Biochemist: The site on this helix-turn-helix domain protein from Posidoniimonas corsicana mixes tryptophans and aliphatic side chains with charged ones. How does a minibinder cover the greasy parts without burying a charge that has no partner?

The target is: MQQTTRVLDSCRLPVIHIDTLAEHLRVERRWIINHWLKYDGPAGPCPHWRDGQNTFFHVGDLDEWTHRRCLPENR

The starting binder, 89 residues long, is: SLSEKEFLRILRRFYGRMIRAYPDYREEAIEISVEELAAMESEEEVREMLEDMEIDLSDEELLRRVVSALRAGDKEGAKRILLNYFRAA

Predicted structure:
């Protein structure tokens, strides 16, 4: 959590690692992969990028995507 | 800092949205939320978390029922109130 705050200070758009996100959501990493990254519905897959074995998200993109995903037409 | 507070608000928004989009995870997610709410000292903190999760508190009844259950130590009651809210939404 503290390391993510430092990223916010420098770039204004926070970046969160998939394992940190999973911890906050109380799910396994695989759950996020299967339900967000591999989502094939109208909202499209959740925006992310990989650096080797690491997967990252811009929190702003997560905010926008989760909003779209939750619209009644996309549930 | 302010950035940490804003980050927490965004995560709570994700949590509320996850509960809405994935009914099979709803009960566990609400149970976790109730544990956080039960640790809060003030009604204003409870209101803020519920609002951050995008729960509609416009008529005050839901907040009143949740706070009453939490003050009584009735985590199961608070959980049932929130479950009923998300099932109706």
């Amino acid at each position: 959590m503290q390391q993510t705050t430092r990223v916010l200070d420098s770039c204004r758009l926070p970046v969160i690692h998939i394992d940190t996100l999973a911890e906050h959501l109380r799910v396994e990493r695989r759950w996020i992969i299967n339900h967000w990254l591999k989502y094939d519905g109208p909202a499209g897959p959740c925006p992310h990028w990989r650096d080797g074995q690491n997967t990252f998200f811009h929190v702003g993109d997560l905010d926008e995507w989760t909003h779209r995903r939750c619209l009644p037409e996309n549930r | 800092s302010l950035s940490e507070k804003e980050f927490l608000r965004i995560l709570r928004r994700f949590y509320g949205r996850m509960i809405r989009a994935y009914p099979d995870y709803r009960e566990e997610a609400i149970e976790i939320s109730v544990e956080e709410l039960a640790a809060m000292e003030s009604e204003e903190e409870v209101r803020e978390m519920l609002e951050d999760m995008e729960i509609d508190l416009s008529d005050e009844e839901l907040l009143r029922r949740v706070v009453s259950a939490l003050r009584a130590g009735d985590k199961e009651g608070a959980k049932r109130i929130l479950l009923n809210y998300f099932r109706a939404a």

Structural biologist: We can compare edits to the binder, each made on the running best. All structures and binding effects here are computed predictions, not experimental measurements.

Biochemist: Take R17->V, in the binder's first helix.

Structural biologist: It underperforms the start in silico by a wide margin. R17 forms a salt bridge with target D63, hydrogen bonds to the D63 backbone and T66, and lies against T66, H67 and C70. The variant has no reliable placement, probably because valine lacks both the reach and the polar groups.

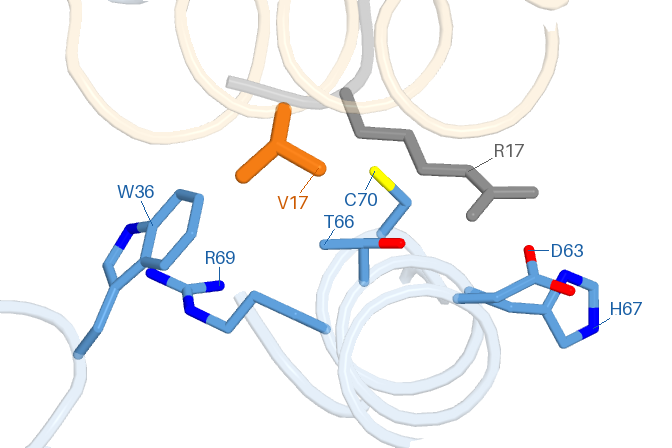
R17->V near target D63, T66, H67 and C70, with the old side chain gray, the new one orange and target residues blue. Each close-up shows one of several predicted models, with close polar atoms joined by dashes; the description keeps to bonds found in a majority of the models.

Biochemist: What about R13->N, one turn earlier?

Structural biologist: This step underperforms in silico. R13 also pairs with target D63, and a short, neutral asparagine cannot form that salt bridge. That is the likely cost, although the variant's position is uncertain.

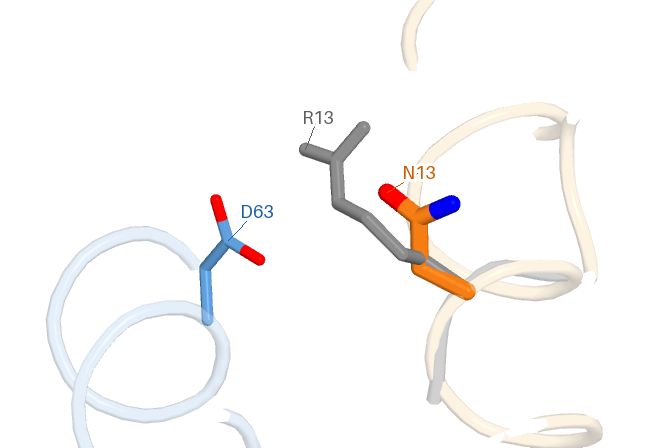
R13->N beside target D63, with the variant laid onto the earlier design's pose.

Biochemist: And its neighbor, F14->K?

Structural biologist: It underperforms badly in silico. F14 rests on target L62, D63 and T66. No dependable arrangement emerges with lysine, but I infer that partly burying a charge is costly, even near an aspartate.

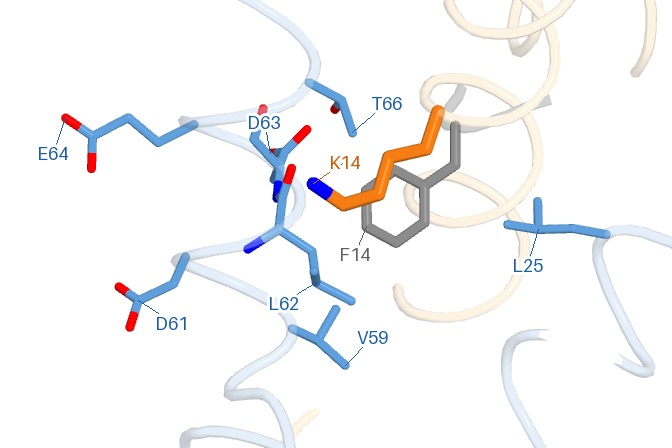
F14->K, superimposed on the earlier pose, near target L62, D63 and T66.

Biochemist: How does I10->F fare in the same helix?

Structural biologist: In silico, it underperforms. I10 touches target V59. Phenylalanine is also hydrophobic, so its bulk or flat shape may be the problem, but the complex is too uncertain to show a clash.

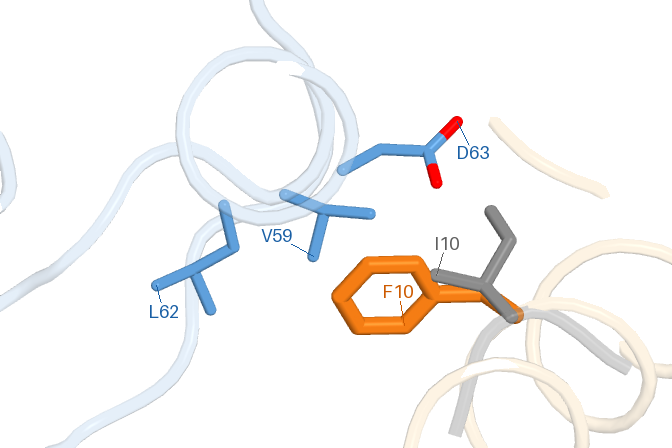
I10->F with target V59, L62 and D63.

Biochemist: What happens with F7->R, nearer that helix's beginning?

Structural biologist: It underperforms the running best in silico. F7 only grazes target I16 and V59, and the variant cannot be placed with confidence, so contacts explain little. A charge may suit those nonpolar neighbors poorly.

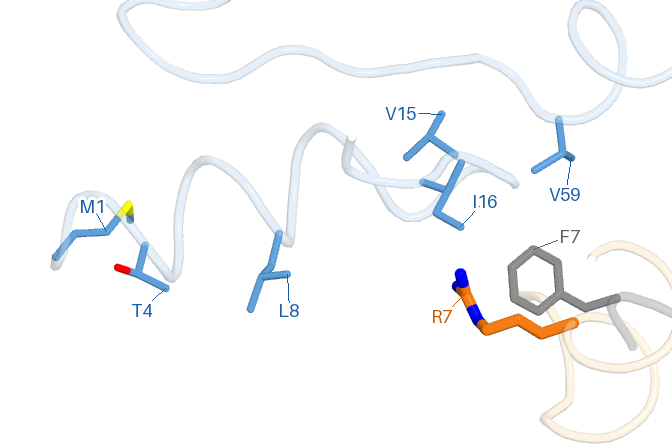
F7->R with target residues including I16 and V59.

Biochemist: And Y22->V, in the loop after the first helix?

Structural biologist: That edit underperforms heavily in silico. Y22 nestles against target W31, H35 and R69, hydrogen bonding to R69 and the H35 backbone. Valine offers neither ring nor hydroxyl, which may be why no clear binding mode appears.

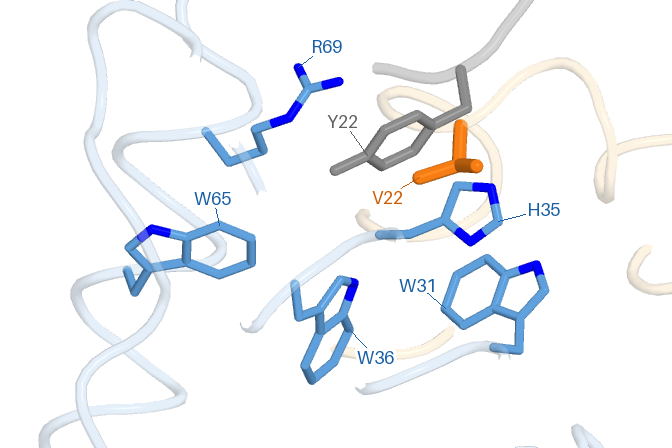
Y22->V near target W31, H35, W36 and R69.

Biochemist: What does Y22->L do there?

Structural biologist: It too underperforms greatly in silico, again without a trustworthy placement. Leucine is larger than valine, but hydrophobic bulk apparently cannot replace tyrosine's aromatic face and hydrogen bonds.

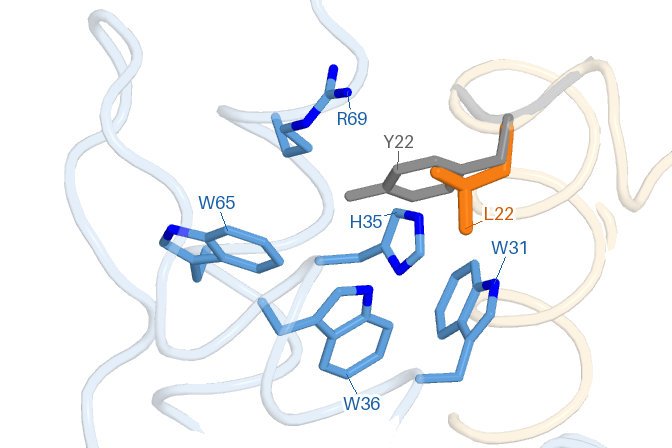
Y22->L, overlaid on the earlier pose, near target W31, H35 and R69.

Biochemist: Suppose we combine S1->T and Y25->G.

Structural biologist: The pair underperforms sharply in silico, and its contacts are unresolved. The binder's terminal S1 has no stable partner, while Y25, in its second helix, leans on target V27 and W31. Glycine removes that side chain and can loosen a helix, but this step does not isolate either edit.

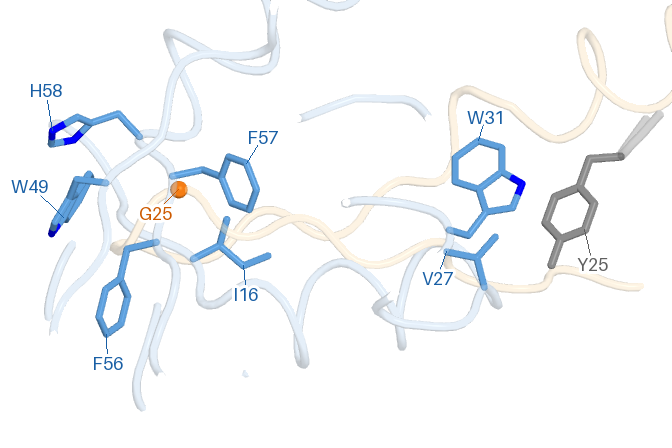
Y25->G, with the variant laid onto the earlier pose, and target residues including V27 and W31.

Biochemist: And L11->N together with R17->N?

Structural biologist: They underperform in silico, so the start remains the running best. In the first helix, L11 contacts target H24, and R17 holds its network around target D63 and T66. The variant has no settled position. Lost packing, lost charge or both could be responsible.

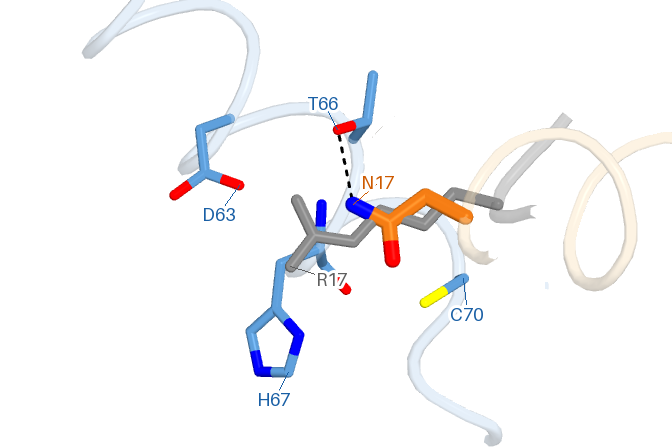
R17->N with target D63, T66, H67 and C70.

Biochemist: How about F14->I?

Structural biologist: It outperforms the start in silico by a large margin and becomes the running best. I14 keeps target L62 and T66 and trades D63 for W36. Elsewhere, binder I10 picks up target D63, and binder L2 reaches target V59. Given the lysine result, this spot seems to prefer a nonpolar side chain, with a compact branched one fitting better than a ring.

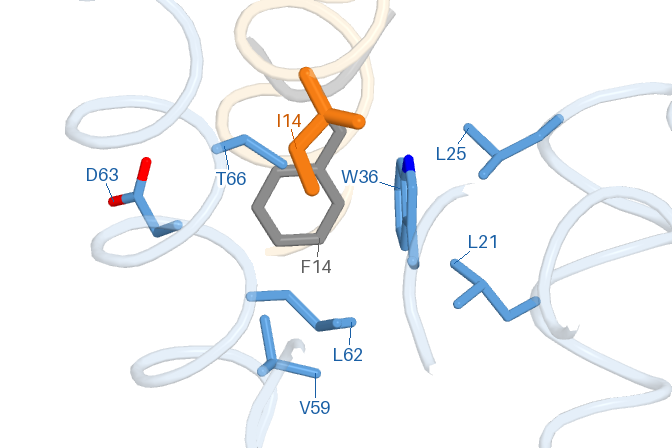
F14->I among target W36, L62, D63 and T66.

Biochemist: On that background, what do L11->I and I32->F do?

Structural biologist: Together they outperform the running best in silico, and both carry forward. Binder position 11 still meets target H24, and position 32, in the second helix, still meets target R26, while binder L2 loses target V59. Phenylalanine can lie favorably against arginine, but the unchanged partners do not explain the gain, and neither edit earns separate credit.

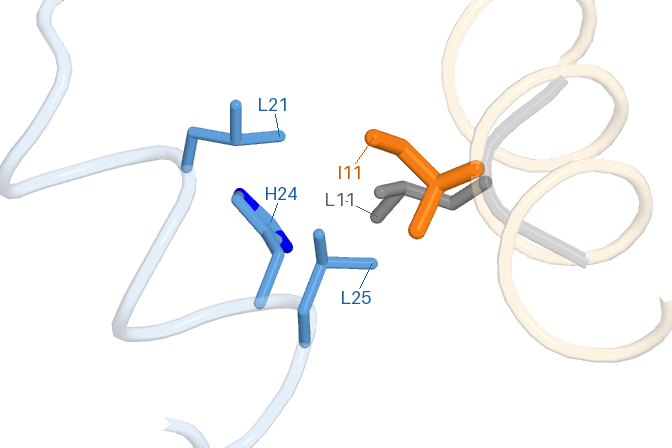
L11->I beside target L21, H24 and L25.

Biochemist: What is the outcome of Y25->V?

Structural biologist: In silico it strongly outperforms the running best, so it is kept. Unlike in the start, Y25 by now has no consistent target contact. V25 sits against target W31, and binder Y22 gains target W36. A small hydrophobic side chain may let this region settle closer to the tryptophans while supplying a surface that glycine cannot.

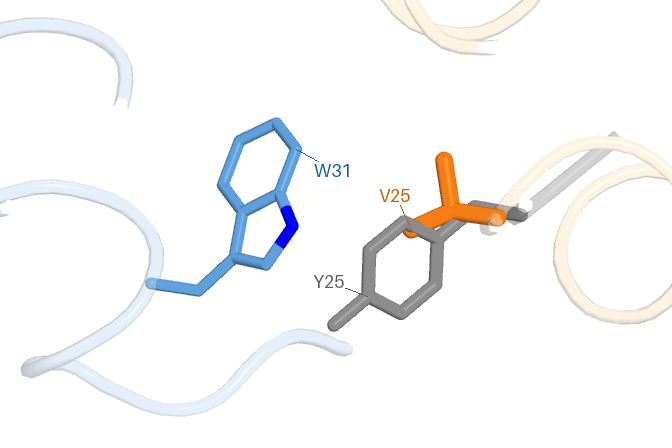
Y25->V next to target W31.

Biochemist: And L2->F with R20->F?

Structural biologist: They roughly tie with the running best in silico and are not kept. In the binder's opening loop, L2 now touches target P14, and F2 adds target C11 and L13. In the first helix, R20 only brushes target C70, whereas F20 rests on C70 and R75. Binder M18 gains target V27, but binder A21 loses target R69. Extra contacts need not improve predicted binding.

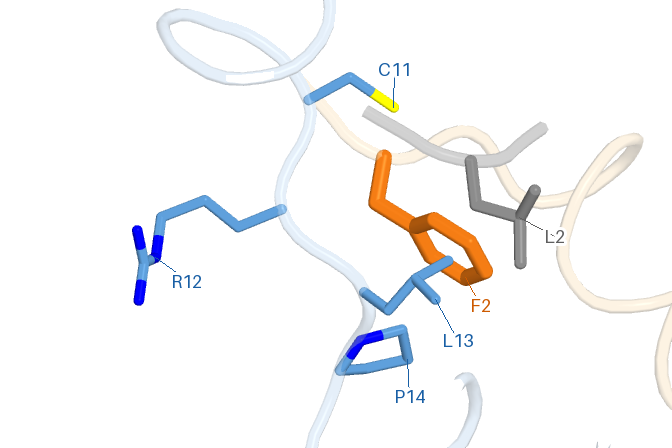
L2->F with target C11, R12, L13 and P14.

Biochemist: What about Y22->R?

Structural biologist: It underperforms severely in silico. R22 still contacts target W31 and H35 and hydrogen bonds to H35, but tyrosine's backbone bond, its bond to R69 and its packing with W36 and R69 disappear. Binder A21 also loses target R69. Binder M18 gains target V27 and binder D24 bonds to target W31, evidently without compensating. Repulsion between the two arginines may contribute.

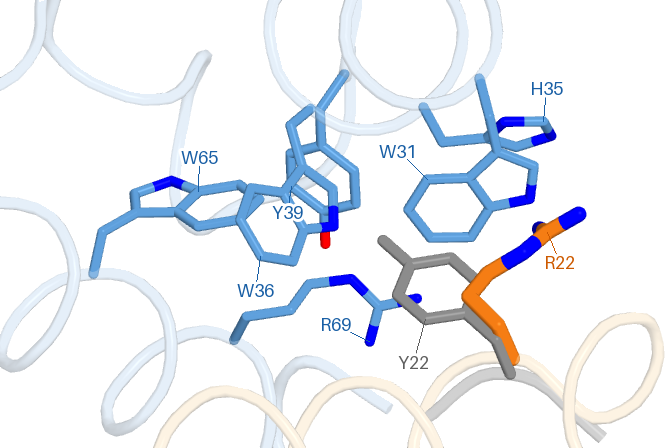
Y22->R among target W31, H35, W36 and R69.

Biochemist: How does L2->I compare?

Structural biologist: It comes out about level in silico, so leucine stays. Either side chain touches target P14, suggesting a tolerant loop position. Binder A21 loses target R69 with little apparent consequence.

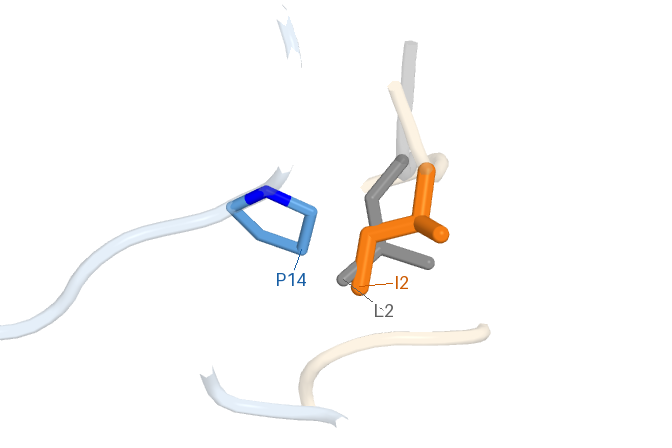
L2->I beside target P14.

Biochemist: And F7->Y?

Structural biologist: Performance in silico is essentially unchanged, and the edit is not retained. In the running best, F7 lies against target I16, H24 and V59. Tyrosine keeps these and adds a hydrogen bond to H24, which perhaps only repays the cost of taking its hydroxyl out of water.

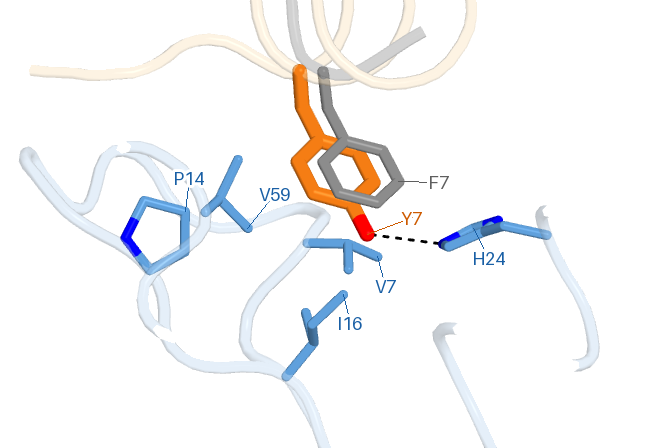
F7->Y near target I16, H24 and V59.

Biochemist: Which design is best overall?

Structural biologist: The one carrying L11->I, F14->I, Y25->V and I32->F. It far outperforms the start in silico, with a confidently predicted interface.

Its sequence is: SLSEKEFLRIIRRIYGRMIRAYPDVREEAIEFSVEELAAMESEEEVREMLEDMEIDLSDEELLRRVVSALRAGDKEGAKRILLNYFRAA

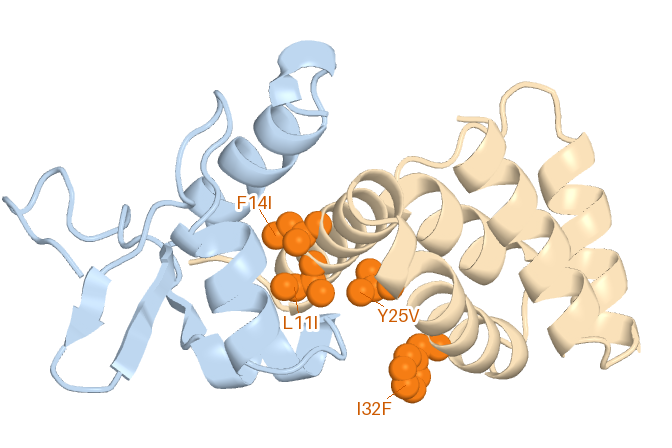
The whole final complex, with the target pale blue, the binder pale orange and side chains that differ from the start as orange spheres.

Biochemist: So what does this target want from a binder?

Structural biologist: The predictions favor a first helix with a hydrophobic face flanked by arginines. Binder I14 fits against target W36, L62, D63 and T66, supported by binder F7, I10, I11, Y15 and M18. Binder R13 and R17 supply the length and charge to pair with target D63.

Beyond that helix, they favor tyrosine at binder position 22, with a ring for target W31 and W36 and hydrogen bonds to R69 and the H35 backbone. A small hydrophobic residue suits binder position 25. Binder F32 covers target R26, though its benefit is seen only together with I11.

They argue against shortening those arginines, replacing Y22 with an aliphatic or basic residue, putting positive charge at binder positions 7 or 14, or using phenylalanine at 10 or 14. Extra contacts at the edges bring little predicted gain, while close fit around the target's tryptophans appears to bring the most.